# Shaping a nanobody interface against type II citrate synthase

The target is type II citrate synthase from Gammaproteobacteria.

Target sequence: MAEIKREVRPVEVNYVCDACEKGMMTKSGEMDMQTGEIEHSCLICDHRQSFRWRSYPRIDYVGLDERI

Starting nanobody, numbered sequentially along its chain: QVQLVESGGGSVQAGGSLRLSCAASGSTSSVYAWGWFRQAPGKEREGVAALAEGGRSSYYANSVKGRFTVSLDNAKNTVYLQMNSLKPEDTALYYCAAIVEVPGSPGGPEDTFYWGQGTQVTVSA

Predicted complex (target, then binder):
Amino acid sequence: MAEIKREVRPVEVNYVCDACEKGMMTKSGEMDMQTGEIEHSCLICDHRQSFRWRSYPRIDYVGLDERI
Amino acid sequence: QVQLVESGGGSVQAGGSLRLSCAASGSTSSVYAWGWFRQAPGKEREGVAALAEGGRSSYYANSVKGRFTVSLDNAKNTVYLQMNSLKPEDTALYYCAAIVEVPGSPGGPEDTFYWGQGTQVTVSA
């Protein structure tokens, strides 16, 4: 089979802090390999919150015409 | 539905290397994370390595850092675990997992895990 190419653009994905609703969550620890949890802290209010199998901020790639 | 088939297990002497493969089929475009887990007799299953964020970030248990490398070949829908400098303590049944996000609750405990049947790795002293 032949190569297939698709143009993409980068998008930055952030998570807004659940506590203060203003700061962005930033990875502050390593993954807990038993649960998949990755600890984050809010840059403004220092609230701590974990997300499984993902971290913030991150760069995703989407199609050129894809709405986000 | 994601189907996973592991391969590449076997017996090796301490200090040796093995490469495990996990071939995925089905609705693989919805997988946002991949994991390798292992379970030795009489022990709980433990996470060994993970690819998060669609394969762009890798994580490792402290006991395997620097020795194991996880990778993804998107063209083949196959996840690999390169295991170097193997120790008898690495002896276990190794499982591949695919993690699919539940709509409306991303990253929550309700995310769906799909598991393979496992491949045995035995490391002799």

All structures and binding effects here are computed, and only experiments could confirm them.

## The CDR3 and CDR2 loops

What does arginine in place of Gly107, in the binder's CDR3, do?

The substitution is predicted to be neutral. Gly107 only grazes target Arg52 and Arg54, and the arginine finds no lasting partner. The starting design remains the running best.

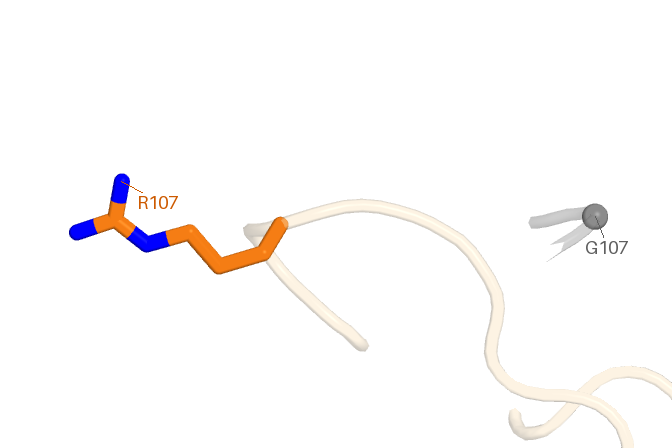
Arginine (orange) in place of Gly107 (gray), with target residues, blue elsewhere, too distant to be drawn. Here and below, any dashes link polar atoms that lie close in one sampled model; the text counts only contacts that most of the models share.

How does the opposite charge fare, with glutamate in place of Gly107?

Predicted affinity is about the same, and glycine stays. An acid could in principle pair with the target's arginines, but this one merely brushes target Tyr15.

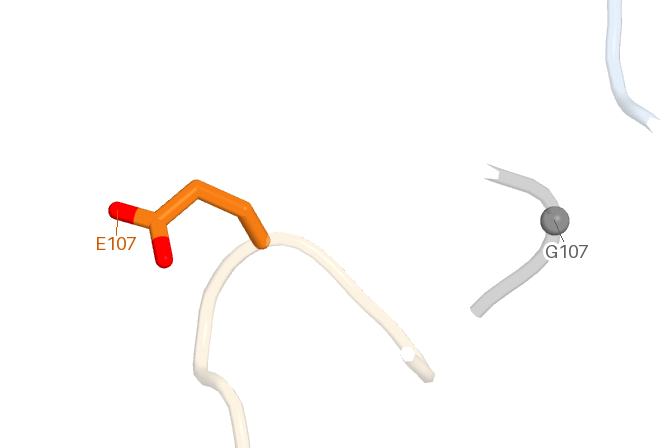
Glutamate in place of Gly107, with no target residue near enough to draw.

What happens with alanine in place of Tyr59, in CDR2?

Predicted affinity falls, so tyrosine is kept. Its ring rests against target Met31 and Ile38, whereas the alanine variant cannot be placed reliably. A methyl group is probably too small to cover this nonpolar patch.

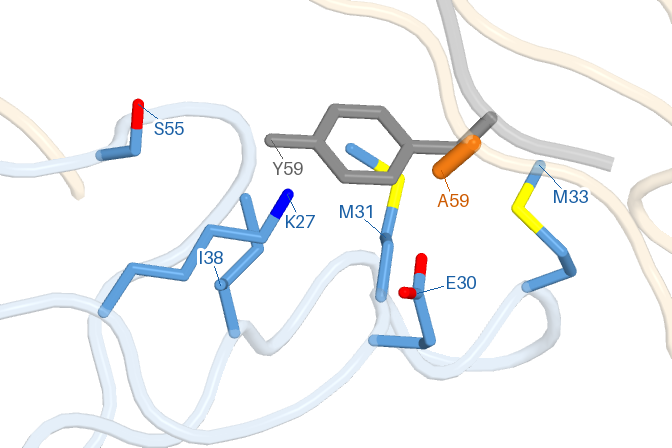
Alanine in place of Tyr59, near target Lys27, Met31 and Ile38.

What follows from tryptophan in place of Gly107?

The variant is predicted to bind about as well and is not adopted. Glycine's faint contacts go, and the large ring makes no steady ones. Elsewhere, binder Tyr32 gains a hydrogen bond to target Arg54, while binder Arg56 leaves target Tyr61.

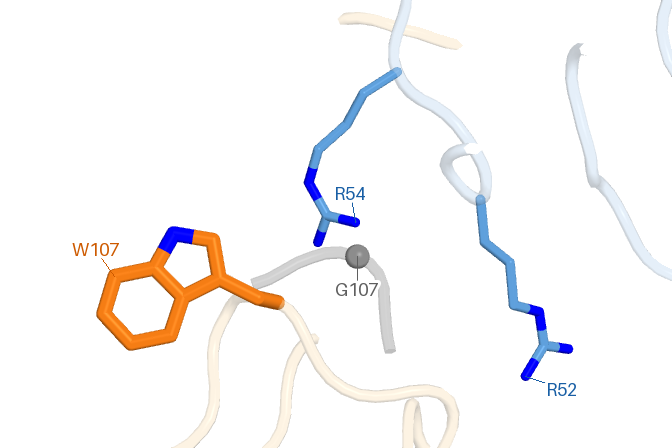
Tryptophan in place of Gly107, with target Arg52 and Arg54.

Does asparagine in place of Arg56, in CDR2, alter the prediction?

Predicted affinity holds level, and arginine stays. Arg56 lies against target Tyr61, while the shorter asparagine has no stable contact, which suggests that this packing contributes little.

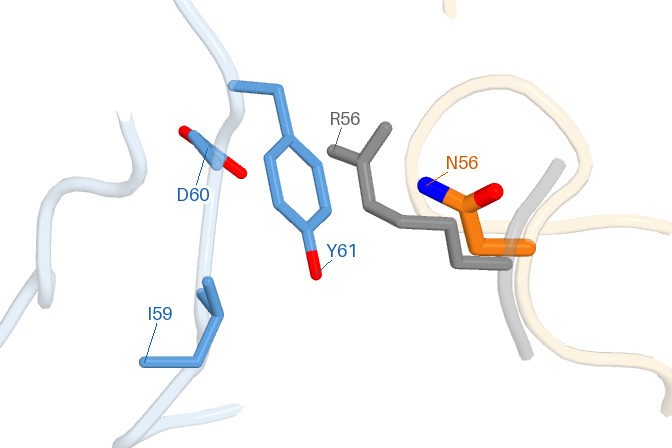
Asparagine in place of Arg56, with target Ile59, Asp60 and Tyr61.

What is the effect of methionine in place of Tyr59?

This variant is predicted to bind worse and is dropped. Tyrosine's contact with target Met31 and Ile38 gives way to an uncertain pose. Since alanine also lowers predicted affinity, the site may need tyrosine's flat ring or hydroxyl beyond simple nonpolar character.

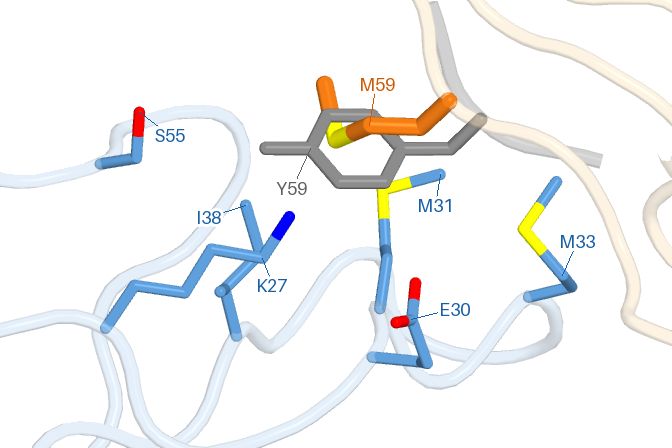
Methionine in place of Tyr59, near target Lys27, Met31 and Ile38.

What comes of glutamine in place of Glu53, also in CDR2?

It is predicted to be neutral, leaving the starting design as the running best. Glutamine preserves glutamate's hydrogen bonding to target Ser55, backbone included, and adds packing against target Arg58. The negative charge therefore seems dispensable.

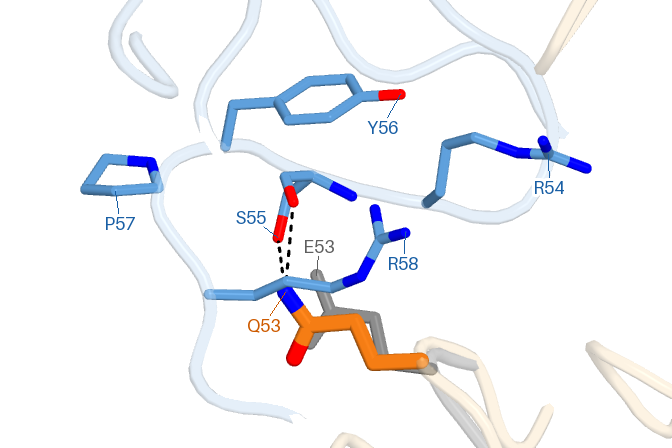
Glutamine in place of Glu53, with target Ser55 and Arg58.

## Around target Trp53

How does the binder respond to tyrosine in place of Phe113, in CDR3?

Predicted affinity rises, and this variant becomes the running best. Phenylalanine simply sits against target Trp53. Tyrosine keeps that contact, extends it to target Arg52 and hydrogen-bonds to both, so the gain plausibly comes from adding a hydroxyl while preserving the ring. Meanwhile, binder Arg56 leaves target Tyr61 and approaches the like-charged target Arg58.

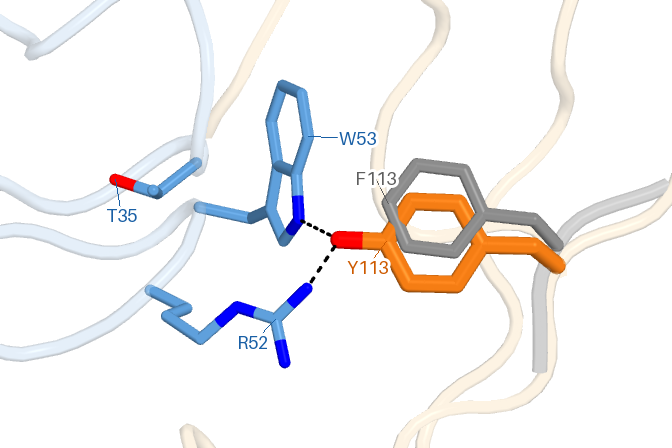
Tyrosine in place of Phe113, with target Arg52 and Trp53.

What does leucine in place of Ala52, in CDR2, bring?

The substitution is predicted to be beneficial and joins Tyr113 in the running best. Alanine reaches only target Trp53, while leucine also meets Met31 and Arg54, probably filling space and burying more nonpolar surface. Binder Arg56 returns to target Tyr61. The gain comes even though binder Glu53 loses its packing against target Arg54 and Ser55 and its hydrogen bond to the Ser55 backbone.

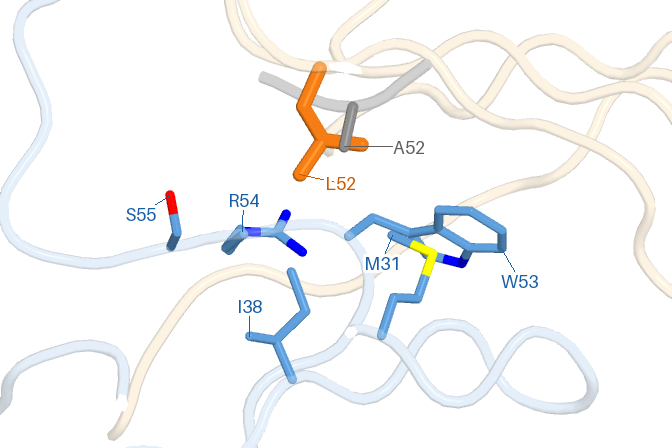
Leucine in place of Ala52, with target Met31, Trp53 and Arg54.

## The acidic residues of CDR3

Does glutamate in place of Asp111 make a difference?

Predicted affinity hardly moves, so aspartate stays. In the running best, Asp111 forms a salt bridge with target Arg54. The longer glutamate keeps it, bridges to target Arg52 too, and leans on Arg52 and Trp53. These added contacts do not explain the flat result.

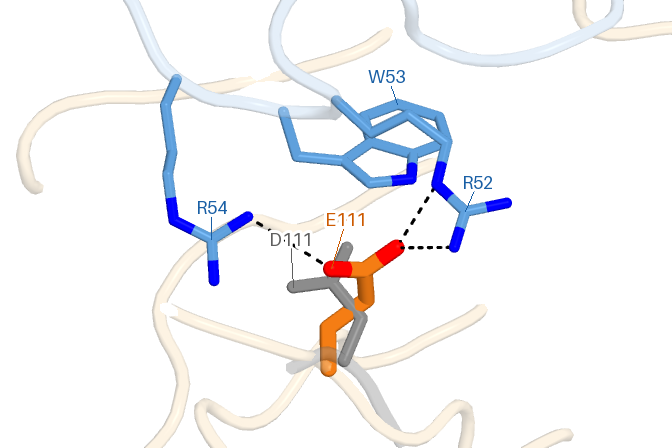
Glutamate in place of Asp111, with target Arg52, Trp53 and Arg54.

What about shortening an acid, with aspartate in place of Glu101?

By the model, the variant is about equally likely to bind, and it is set aside. Glu101 only skims target Arg54 in the running best, whereas aspartate forms a salt bridge with it. Binder Tyr32 also shifts its hydrogen bond from target Arg58 to Arg54. The cost of stripping water from the charges may offset the new pairing.

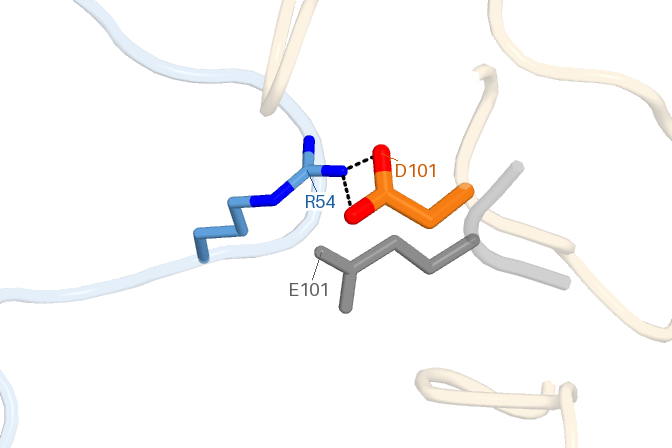
Aspartate in place of Glu101, beside target Arg54.

How does aspartate in place of Glu110 compare?

It is predicted to be neutral and is not carried forward. Neither acid holds a steady target contact in this comparison. Binder Tyr32 again switches its hydrogen bond from target Arg58 to Arg54, without evident benefit.

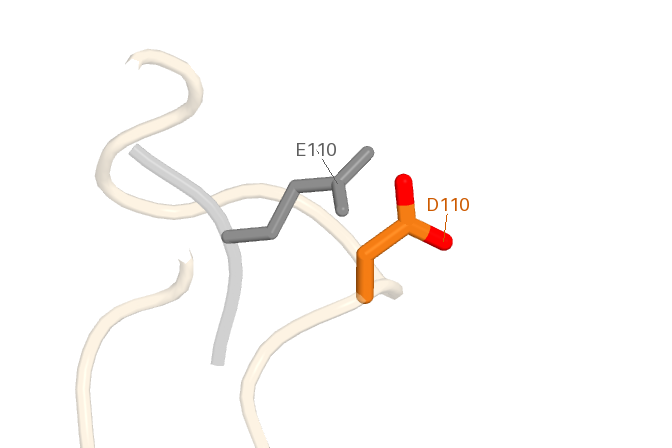
Aspartate in place of Glu110, with no target residue in drawing range.

## The loops facing target Trp53 to Arg58

What results from glycine in place of Leu52?

Predicted affinity falls sharply, so leucine is retained. Its packing against target Met31, Trp53 and Arg54 shrinks to a glancing contact with Trp53. Binder Ala50 also loses target Met31, and binder Tyr32 and Arg56 lose hydrogen bonds to target Arg58 and the Ile59 backbone, respectively.

New contacts, including a salt bridge from binder Arg56 to target Asp60 and a backbone hydrogen bond between binder Gly107 and target Arg52, do not compensate. Leucine outperforms both alanine and glycine, suggesting that nonpolar bulk anchors this region. Glycine may also loosen the loop.

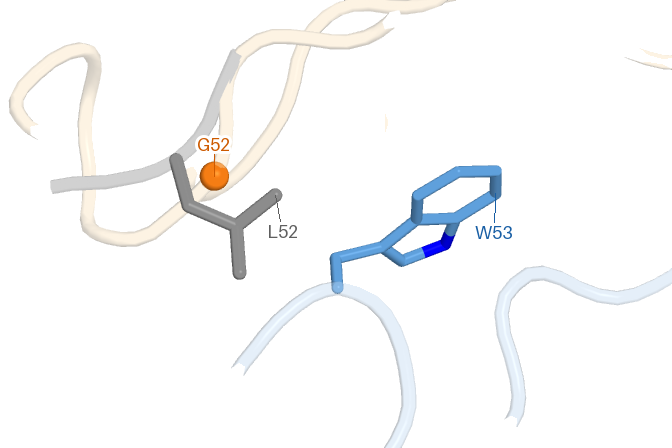
Glycine in place of Leu52, with target Trp53.

What happens in CDR1 with isoleucine in place of Tyr32?

The variant is predicted to bind better and becomes the running best, keeping Leu52 and Tyr113. Tyrosine lies against target Trp53, Arg54 and Arg58 and hydrogen-bonds to Arg58, while isoleucine touches only Arg54. The contacts do not account for the gain, though a compact, branched side chain might fit more easily here.

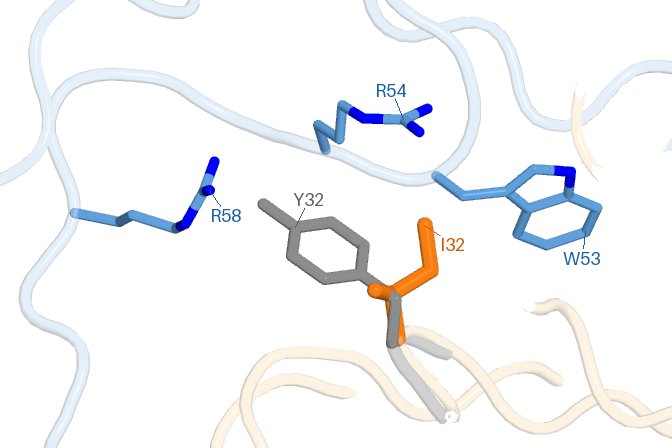
Isoleucine in place of Tyr32, with target Trp53, Arg54 and Arg58.

Where does glutamate in place of Pro109, in CDR3, lead?

Predicted affinity is essentially unchanged, and proline stays. Its ring rests on target Arg54, whereas glutamate finds no steady partner despite its complementary charge. Binder Ala50 gains contact with target Trp53, which may balance the loss.

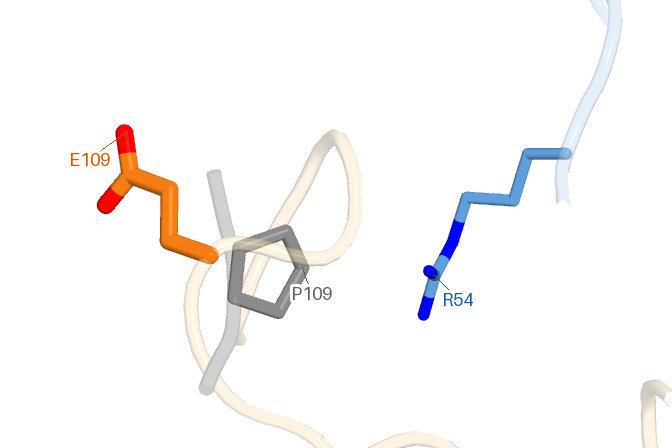
Glutamate in place of Pro109, with target Arg54.

How does tyrosine in place of Glu53 fare?

Predicted affinity decreases, so glutamate is kept. Glu53 hydrogen-bonds to target Ser55 and lies against Arg58. Tyrosine contacts target Arg54 and Arg58 and hydrogen-bonds to Arg58 and the Ser55 backbone, while binder Arg56 gains a salt bridge to target Asp60. These contacts offer no clear explanation. One possibility is that the Ser55 side chain is a useful partner, which glutamate and glutamine engage and the bulkier tyrosine does not.

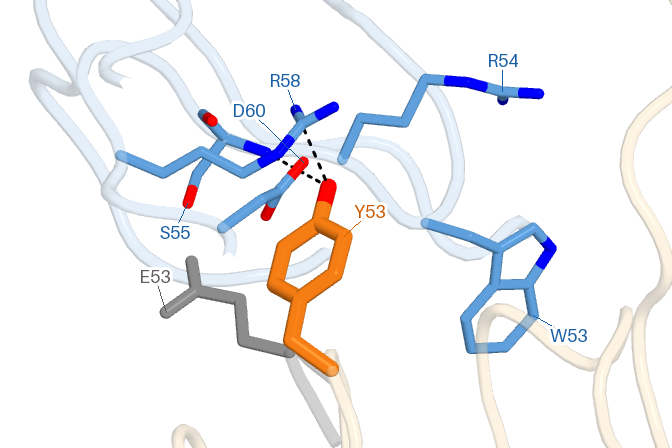
Tyrosine in place of Glu53, with target Arg54, Ser55, Arg58 and Asp60.

## The whole interface

The best design overall has isoleucine in place of Tyr32, leucine in place of Ala52 and tyrosine in place of Phe113. It is predicted to bind far better than the starting nanobody, with moderate confidence in the modelled interface.

Final sequence: QVQLVESGGGSVQAGGSLRLSCAASGSTSSVIAWGWFRQAPGKEREGVAALLEGGRSSYYANSVKGRFTVSLDNAKNTVYLQMNSLKPEDTALYYCAAIVEVPGSPGGPEDTYYWGQGTQVTVSA

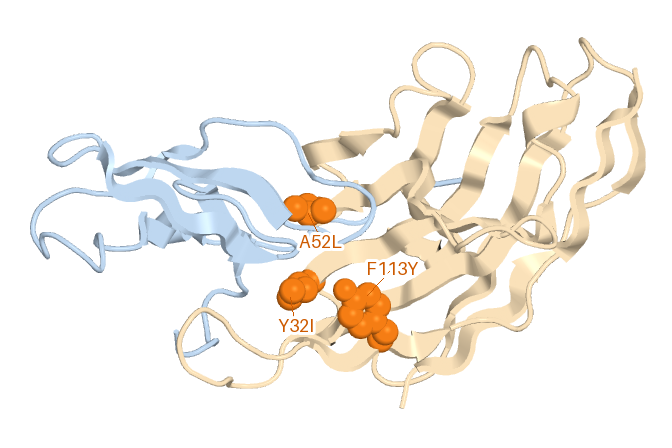
The final complex, with the target pale blue, the binder pale orange and the substituted side chains as orange spheres.

The predictions favor a binder that surrounds target Trp53 and the nearby Met31 with nonpolar side chains. Binder Ala33, Phe37, Leu52, Ile99 and Tyr113 meet the tryptophan, while Ala50, Leu52 and Tyr59 cover the methionine. The preferred choices are leucine's bulk at position 52, a ring that can hydrogen-bond at 113, and tyrosine at 59, which in the final model also reaches target Ile38 and hydrogen-bonds to target Lys27. At 32, isoleucine against target Arg54 is favored over tyrosine.

Around this core, binder position 53 suits a flexible polar partner for target Ser55, either glutamate or glutamine. In the final model, binder Glu101 and Asp111 pair with target Arg54, and binder Glu110 with target Arg52, but changing the length of these acids brings no predicted gain. Neither do the substitutions tried at 56, 107 and 109. The predictions argue against alanine or methionine at 59, tyrosine at 53 and, most strongly, glycine at 52.